Swapping antibody residues against a bacterial DUF1108 family protein

The target, a DUF1108 family protein: MYYKTDDVCQKIINVDGFDFRLRVKKRAYSVEIVVLDHEGNSIDGILVSDENDLYTALDILKQSIYEWIGY

The starting antibody Fv, numbered sequentially along each chain: VH: EVQLQQSGPELVKPGASVKMSCKASGYTFTDDIMHWVKQKPGQGLEWIGFIIPEYGVQKYNEKFKGKATLTSDKSSSTAYMELSSLTSKDSAVYYCARDDYTIDAMDYWGQGTTLTVSS VL: DVLMTQTPLSLPVSLGDQASISCRSSQSLLNNDGNNVLEWYLQKPGQSPKLLIYKGSDRASGVPDRFSGSGSGTDFTLKISRVEAEDLGVYYCFQARYTLYTFGGGTKLEIK

Predicted starting complex, target first:
């Protein structure tokens, strides 16, 4: 993950052929992660206080993406 | 100066719903997270949930899922909490609290909104 | 759920006394970055809670240096070196390490 400006970075992810935006904001000792669709609508978000929790957090967000798509 | 101004006291009947507000000023509303906390008379503090105002996404204490609904309005820098299907157990003071992204803690709290549910 | 246990429930003091309040968590609050995700709040009578300590030991802005937080993992202590009248009220510890965030039950600091 890269911080570009103001402690926020964005990455495009592709899930099942659809592009989503992953917004990551570094806080003092936690990480705020939000998933948006290509139009900027917020799908879900999570606050992670541990890097080991990051993989669990990404799995949760991926499940929210699947529900958004209609699976 | 950071201020969180909460809406006034509410007296409601069981079974009703209430929506209370928390207007933020003195900081960039969308930079920070807003928490909500319950305190029954003479009792301790209980975390309800938070909203991320920039994106309108929430997380809830499982105990309050279905009871509380958190929303926000970026244009008015206002966070809202709606409580549904009210009972006497919902009578409490409810606080909003700003979670400052630079320290990850609730550094400013509103004055509280007193909710009384009476039959 | 992370259980937060505070002792004592009530702590009577004389002004100028040293006070010590304990908070114990059922799970470690130490994250992989070496930060304890634990906070202390004071609620004075008739007022909203106020942040005293975050990260287990860092004083919030405007908090006097007579307040100190210590401990790590599961055992945390808040100390007040010289109690003043403005310090009276209920102290709560709070964990935000695990998403179902929880407060301790509170410790009432009161005059003997």
């Amino acid at each position: 993950m890269y911080y570009k400006t103001d402690d926020v970075c964005q990455k495009i992810i592709n899930v099942d052929g659809f592009d989503f935006r992953l917004r990551v904001k570094k806080r003092a000792y936690s990480v705020e992660i939000v998933v948006l669709d290509h139009e900027g609508n917020s799908i879900d978000g999570i606050l992670v206080s541990d890097e080991n929790d990051l993989y669990t957090a990404l799995d949760i967000l991926k499940q929210s993406i699947y529900e958004w798509i209609g699976y | 100066e950071v201020q969180l101004q909460q809406s006034g006291p509410e007296l409601v009947k069981p079974g009703a719903s209430v929506k209370m507000s928390c207007k933020a000023s003195g900081y960039t509303f969308t930079d920070d997270i807003m928490h909500w906390v319950k305190q029954k008379p003479g009792q301790g503090l209980e975390w309800i949930g938070f909203i991320i105002p920039e994106y309108g996404v929430q997380k809830y204490n499982e105990k309050f899922k279905g009871k509380a609904t958190l929303t926000s309005d970026k244009s008015s820098s206002t966070a809202y909490m709606e409580l549904s299907s009210l009972t006497s157990k919902d009578s409490a003071v409810y606080y909003c609290a700003r979670d400052d992204y630079t320290i990850d803690a609730m550094d400013y709290w509103g004055q509280g909104t007193t909710l009384t549910v009476s039959s | 759920d992370v259980l937060m246990t505070q002792t004592p429930l009530s702590l009577p003091v004389s002004l100028g006394d040293q006070a010590s309040i304990s908070c114990r968590s059922s799970q470690s609050l130490l994250n992989n970055d070496g930060n304890n995700v634990l906070e202390w709040y004071l609620q004075k009578p008739g007022q909203s809670p106020k942040l005293l300590i975050y990260k287990g030991s860092d004083r919030a802005s405007g908090v006097p240096d007579r307040f100190s937080g210590s401990g790590s993992g599961t055992d945390f202590t808040l100390k007040i070196s010289r109690v003043e009248a403005e310090d009276l009220g209920v102290y709560y510890c709070f964990q935000a390490r695990y998403t179902l965030y929880t407060f301790g039950g509170g410790t009432k600091l009161e005059i003997k």

All structures and outcomes here are computed predictions, and none has been confirmed by experiment.

Problem: How does heavy D31E, in CDR-H1, look for binding?

Solution: Unremarkable, with predicted binding about unchanged. Glu31 keeps the backbone hydrogen bond to target Lys25 and adds a salt bridge with target Lys4, to no clear benefit. The starting design remains the template, the best design so far.

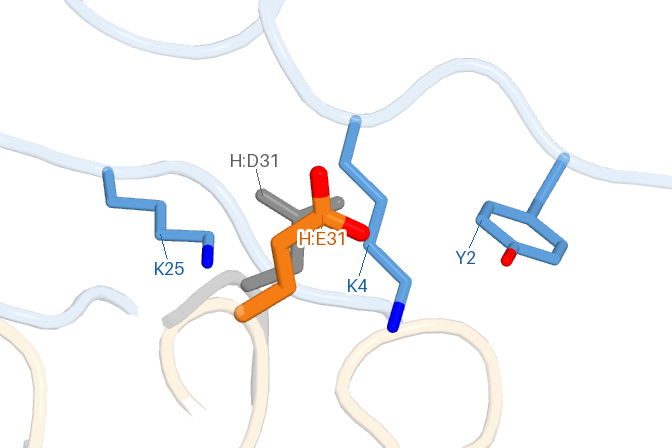
Heavy D31E near target Lys4 and Lys25, with the old side chain gray, the new one orange and target residues blue. Throughout, dashed lines are the polar contacts of just the one model drawn; the text goes by what most predictions agree on, which may be fewer bonds.

Problem: Is light N32F, in CDR-L1, deleterious to binding?

Solution: Yes, the prediction is worse. Like Asn32, the phenylalanine rests against target Asp50, and it adds a hydrogen bond through its own backbone. A large nonpolar ring probably makes a poor neighbor for that carboxylate.

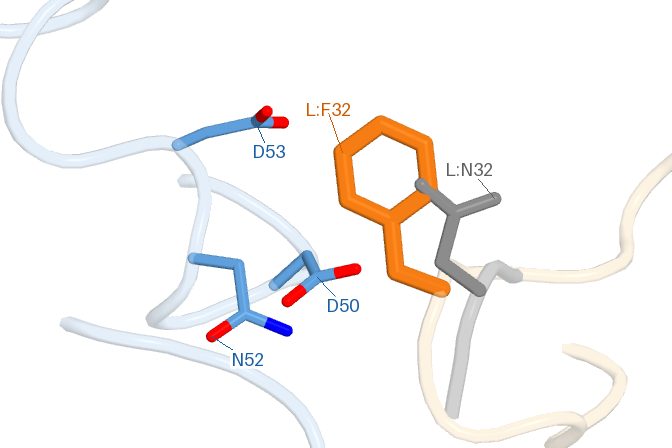
Light N32F with target Asp50, Asn52 and Asp53.

Problem: Is heavy F50I, in CDR-H2, something I'd regret ordering?

Solution: Probably; predicted binding gets worse. Phe50 lies against target Leu47, whereas isoleucine only grazes it. Being hydrophobic does not seem to be enough here.

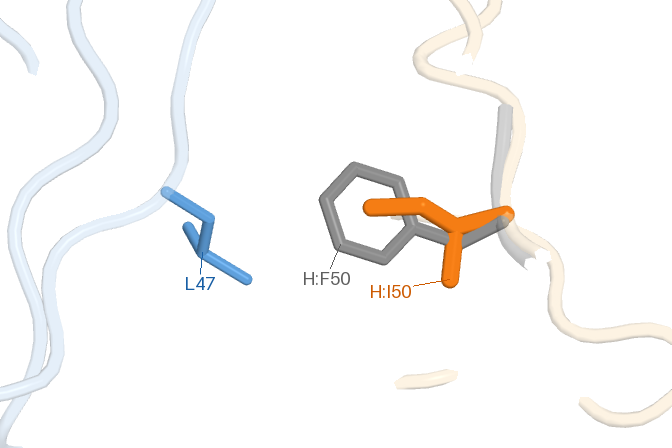
Heavy F50I with target Leu47.

Problem: How does heavy Y55Q, in CDR-H2, look?

Solution: Poor; modelled binding deteriorates. Tyr55 covers target Val34 and Leu36, while its backbone hydrogen-bonds to target Ser42. Glutamine adds another bond to Ser42 but loses Leu36, suggesting that the ring's coverage is worth more.

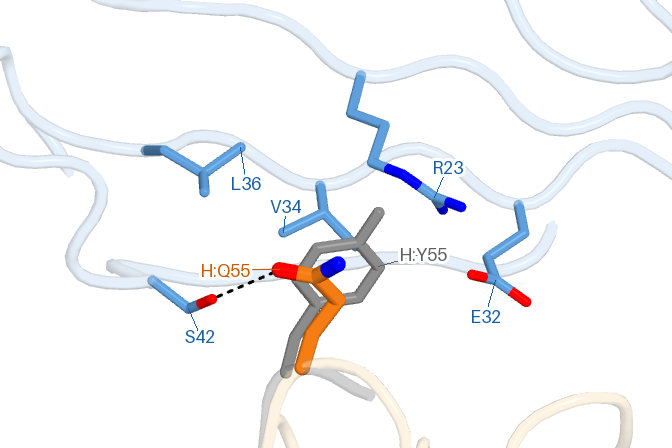
Heavy Y55Q with target Val34, Leu36 and Ser42.

Problem: Is heavy Y55L deleterious?

Solution: Yes, it is predicted to be. The variant has no reliably modelled complex to inspect. Since both glutamine and leucine fall short, target Val34 and Leu36 may need a broad aromatic face.

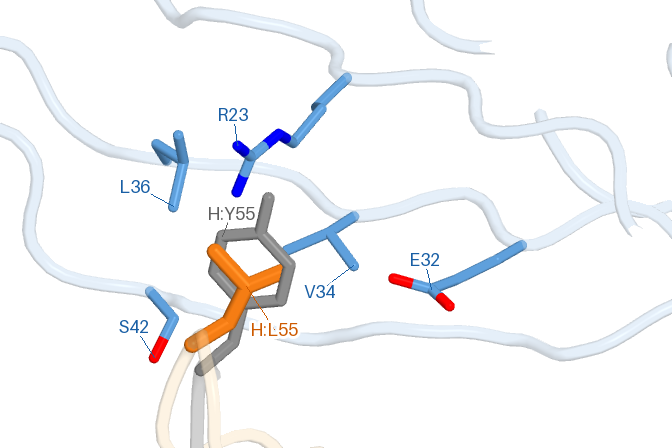
Heavy Y55L with target Val34, Leu36 and Ser42.

Problem: Would I regret ordering heavy I52V, in CDR-H2?

Solution: Probably; computed binding worsens. Ile52 presses against target Glu32, which valine, one carbon smaller, hardly reaches. The antibody shifts, gaining a salt bridge from heavy Glu54 to target Arg23 but loosening heavy Tyr55 and Val57 from target Leu36, Ser42 and Asp44.

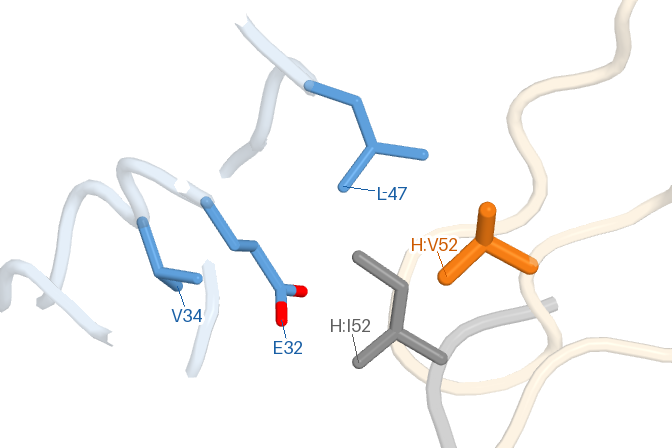
Heavy I52V with target Glu32, Val34 and Leu47.

Problem: How does heavy F50A look for binding?

Solution: Poor; predicted binding deteriorates, and the antibody's placement becomes uncertain. A methyl group presumably cannot replace the ring that meets target Leu47.

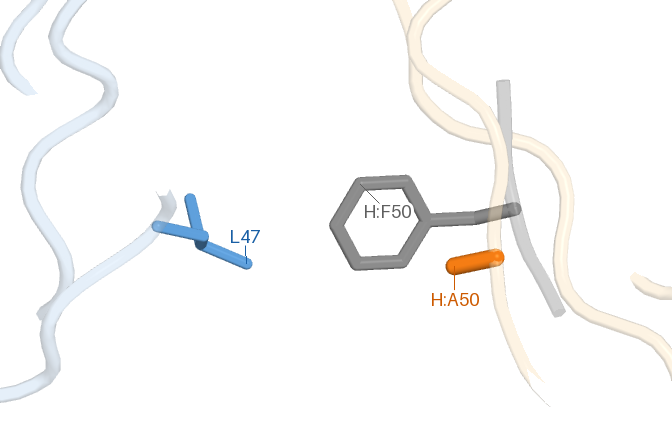
Heavy F50A with target Leu47.

Problem: Is light N31Y, in CDR-L1, deleterious?

Solution: Yes, severely so in the prediction. Asn31 hydrogen-bonds to the backbone of target Ser49. With tyrosine, no dependable arrangement emerges, perhaps because the ring is too large for this close polar contact.

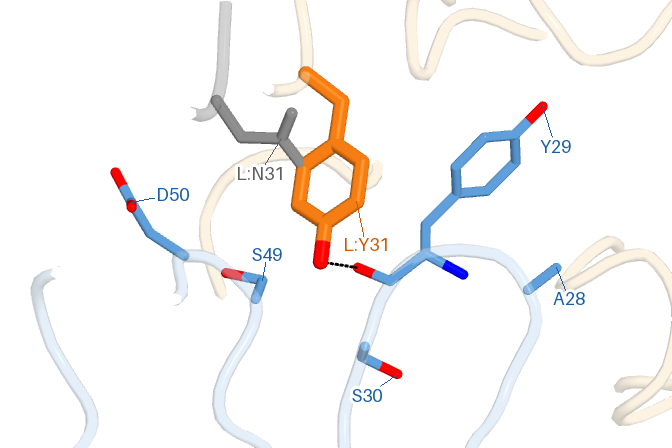
Light N31Y with target Tyr29, Ser49 and Asp50.

Problem: Is heavy I52A a swap I'd regret?

Solution: Probably; binding is expected to weaken. Alanine loses steady contact with the target, and heavy Tyr55 takes up target Glu32 instead. The antibody shifts and sheds the same contacts as with valine, so isoleucine's bulk seems to keep CDR-H2 seated.

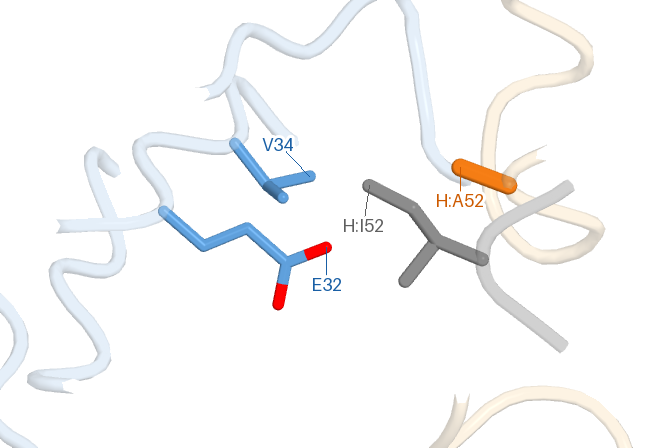
Heavy I52A with target Glu32 and Val34.

Problem: How does heavy D104Y, in CDR-H3, look?

Solution: Very poor; predicted binding falls sharply. Asp104 forms a salt bridge with target Arg27 and hydrogen-bonds to the backbone of target Ala28, Tyr29 and Ser30. The tyrosine variant yields no trustworthy complex, plausibly because a neutral ring cannot stand in for a compact carboxylate.

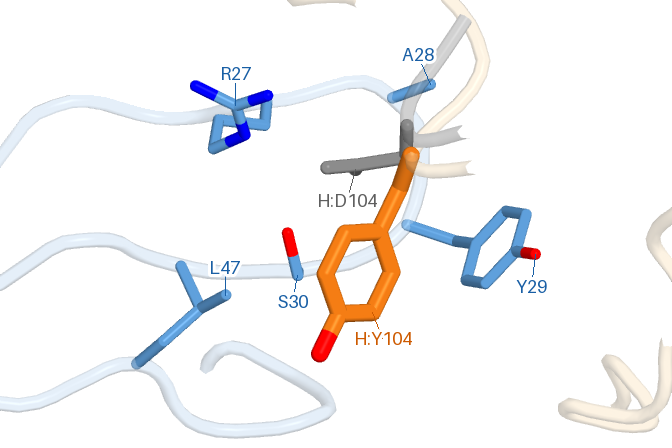
Heavy D104Y with target Arg27, Ala28, Tyr29 and Ser30.

Problem: Is light N31D deleterious?

Solution: Yes, modelled binding declines. The hydrogen bond to the backbone of target Ser49 disappears, and light Val37 comes off target Tyr29. Aspartate matches asparagine's size, but it lacks the amide donor and may be repelled by target Asp50.

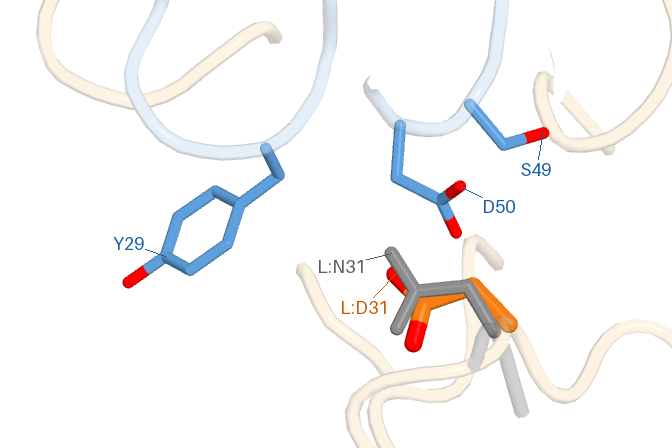
Light N31D with target Tyr29, Ser49 and Asp50.

Problem: Would I regret heavy I33Y, in CDR-H1?

Solution: Very likely; predicted binding gets far worse. Ile33 nestles against target Arg27 and Leu47. Tyrosine leaves the binding geometry unresolved, possibly because it crowds that space.

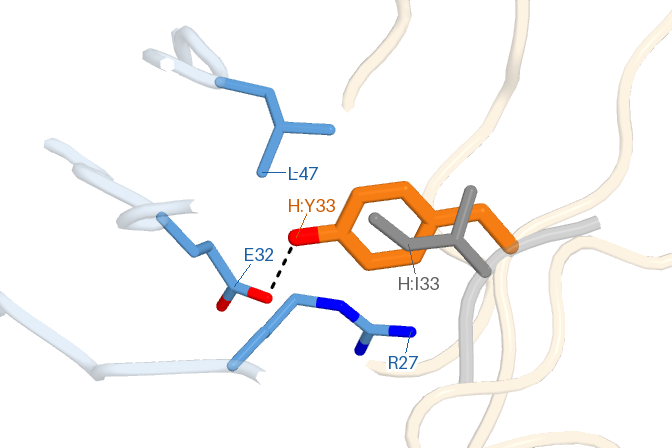
Heavy I33Y with target Arg27, Glu32 and Leu47.

Problem: How does light T99Y, in CDR-L3, look?

Solution: Promising; predicted binding improves, and this variant becomes the template. Neither threonine nor tyrosine touches the target steadily here. Heavy Val57 gains contact with target Ser42 and heavy Tyr101 loses target Lys25, but these changes do not clearly explain the improvement.

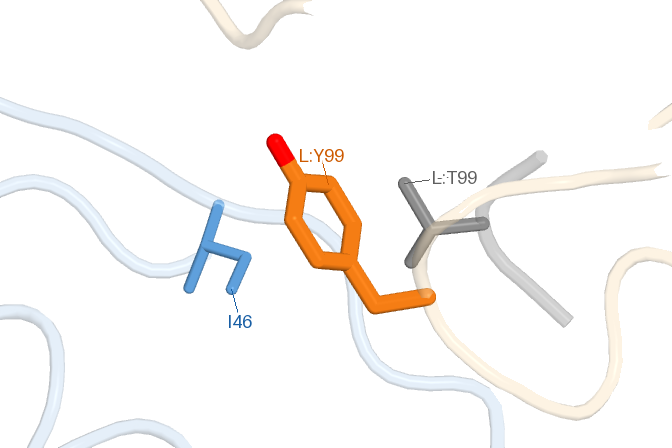
Light T99Y with target Ile46.

Problem: Is light Y99K deleterious?

Solution: Yes, relative to the new template's prediction. Lysine also makes no lasting target contact, and the changes at heavy Val57 and Tyr101 reverse. The ring may help indirectly, so Tyr99 stays.

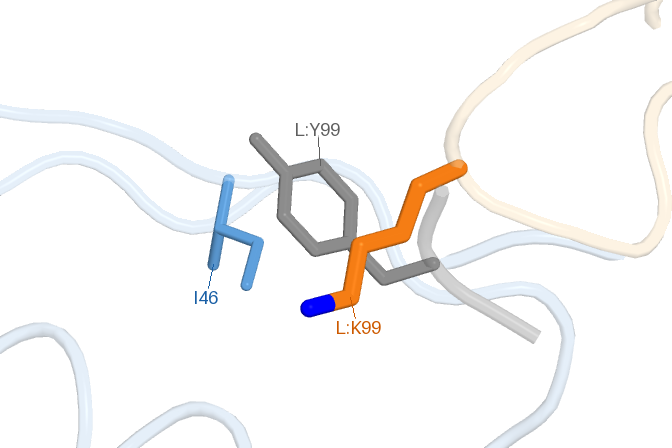
Light Y99K with target Ile46.

Problem: Is heavy D104E something I'd regret ordering?

Solution: Very likely; computed binding is far worse. Glutamate keeps the hydrogen bonds to target Ala28, Tyr29 and Ser30 but loses the salt bridge with target Arg27. Together with the tyrosine result, this suggests the site needs both the charge and aspartate's short reach.

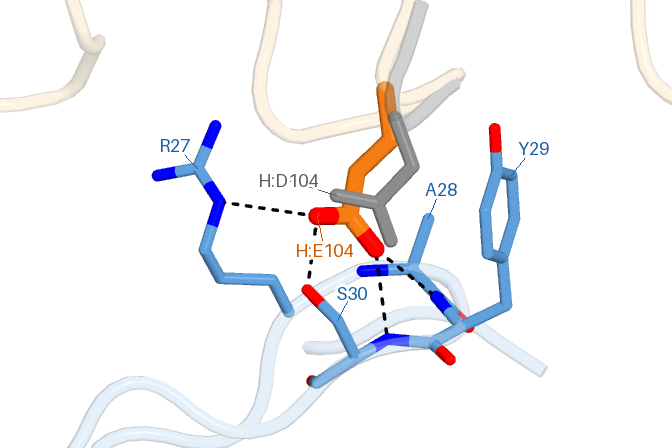
Heavy D104E with target Arg27, Ala28, Tyr29 and Ser30.

Problem: How does heavy F50L look?

Solution: Poor; predicted binding deteriorates. Leucine still meets target Leu47, but other contacts go, including heavy Lys59 with target Ile46 and heavy Val57 with target Ser42. With isoleucine and alanine also worse, the ring may support its neighbors as well as covering Leu47.

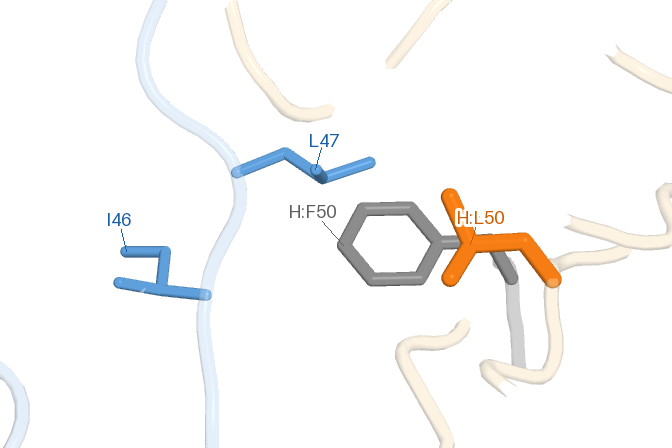
Heavy F50L with target Ile46 and Leu47.

Problem: Is heavy D99G, in CDR-H3, deleterious?

Solution: Yes, binding is predicted to suffer. Asp99 holds target Arg27 with a salt bridge and a backbone hydrogen bond, and glycine loses both. A new hydrogen bond from light Lys55 to target Tyr29 apparently cannot compensate.

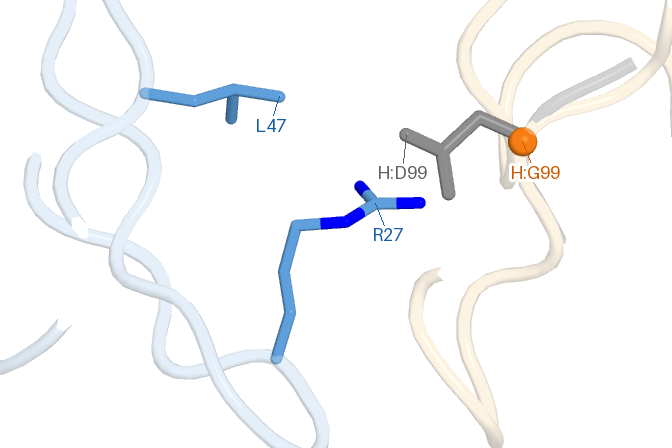
Heavy D99G with target Arg27 and Leu47.

Problem: Would I regret ordering light N32S?

Solution: No, it improves predicted binding and is kept. Serine gives up the template's contact with target Asn52, retains the backbone hydrogen bond to target Asp50 and adds another through its hydroxyl. Heavy Lys59 and light Tyr99 also gain bonds to the target backbone, at Gly45 and Leu47 respectively, while heavy Tyr55 loses one to target Arg23. A small donor seems to suit Asp50 better than asparagine or phenylalanine does.

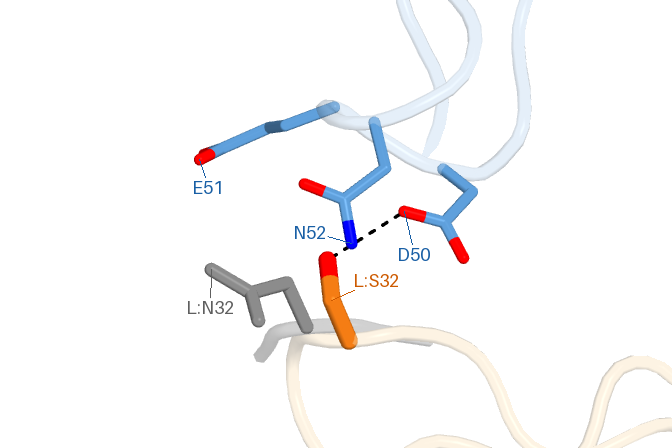
Light N32S with target Asp50, Glu51 and Asn52.

The best design carries light T99Y and N32S, and is predicted to bind far better than the start, with a confidently modelled interface: VH: EVQLQQSGPELVKPGASVKMSCKASGYTFTDDIMHWVKQKPGQGLEWIGFIIPEYGVQKYNEKFKGKATLTSDKSSSTAYMELSSLTSKDSAVYYCARDDYTIDAMDYWGQGTTLTVSS VL: DVLMTQTPLSLPVSLGDQASISCRSSQSLLNSDGNNVLEWYLQKPGQSPKLLIYKGSDRASGVPDRFSGSGSGTDFTLKISRVEAEDLGVYYCFQARYYLYTFGGGTKLEIK

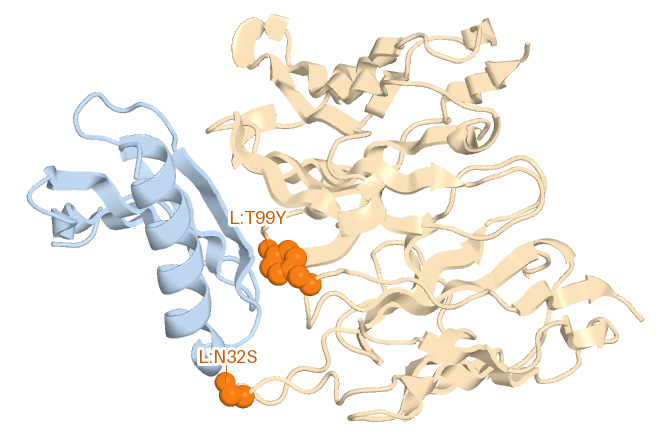
The final complex, with the target pale blue, the antibody pale orange and side chains that differ from the start as orange spheres.

At the target loop from Arg27 to Ser30, the predictions favor aspartates at heavy 99 and 104. Both pair with Arg27, and Asp104 also engages the loop's backbone. Even lengthening it to glutamate is costly.

On the target's strands, they favor closely fitted hydrophobic side chains: heavy Ile33 and Phe50 on Leu47, heavy Ile52 on Glu32, and heavy Tyr55 across Val34 and Leu36. Light Tyr99 is also preferred, and in the final model it reaches target Ile46 and the backbone of Leu47.

Around target Ser49 and Asp50, they favor small neutral hydrogen-bond donors, light Asn31 and Ser32. Light Arg97 pairs with target Asp50 and Asp53, and heavy Lys59 with target Asp44, though neither is varied here.

The predictions argue against shrinking heavy 50, 52 or 55, placing large rings at heavy 33 or 104 or light 31 or 32, and putting an acid at light 31. An added salt bridge or hydrogen bond does not by itself make a better predicted binder.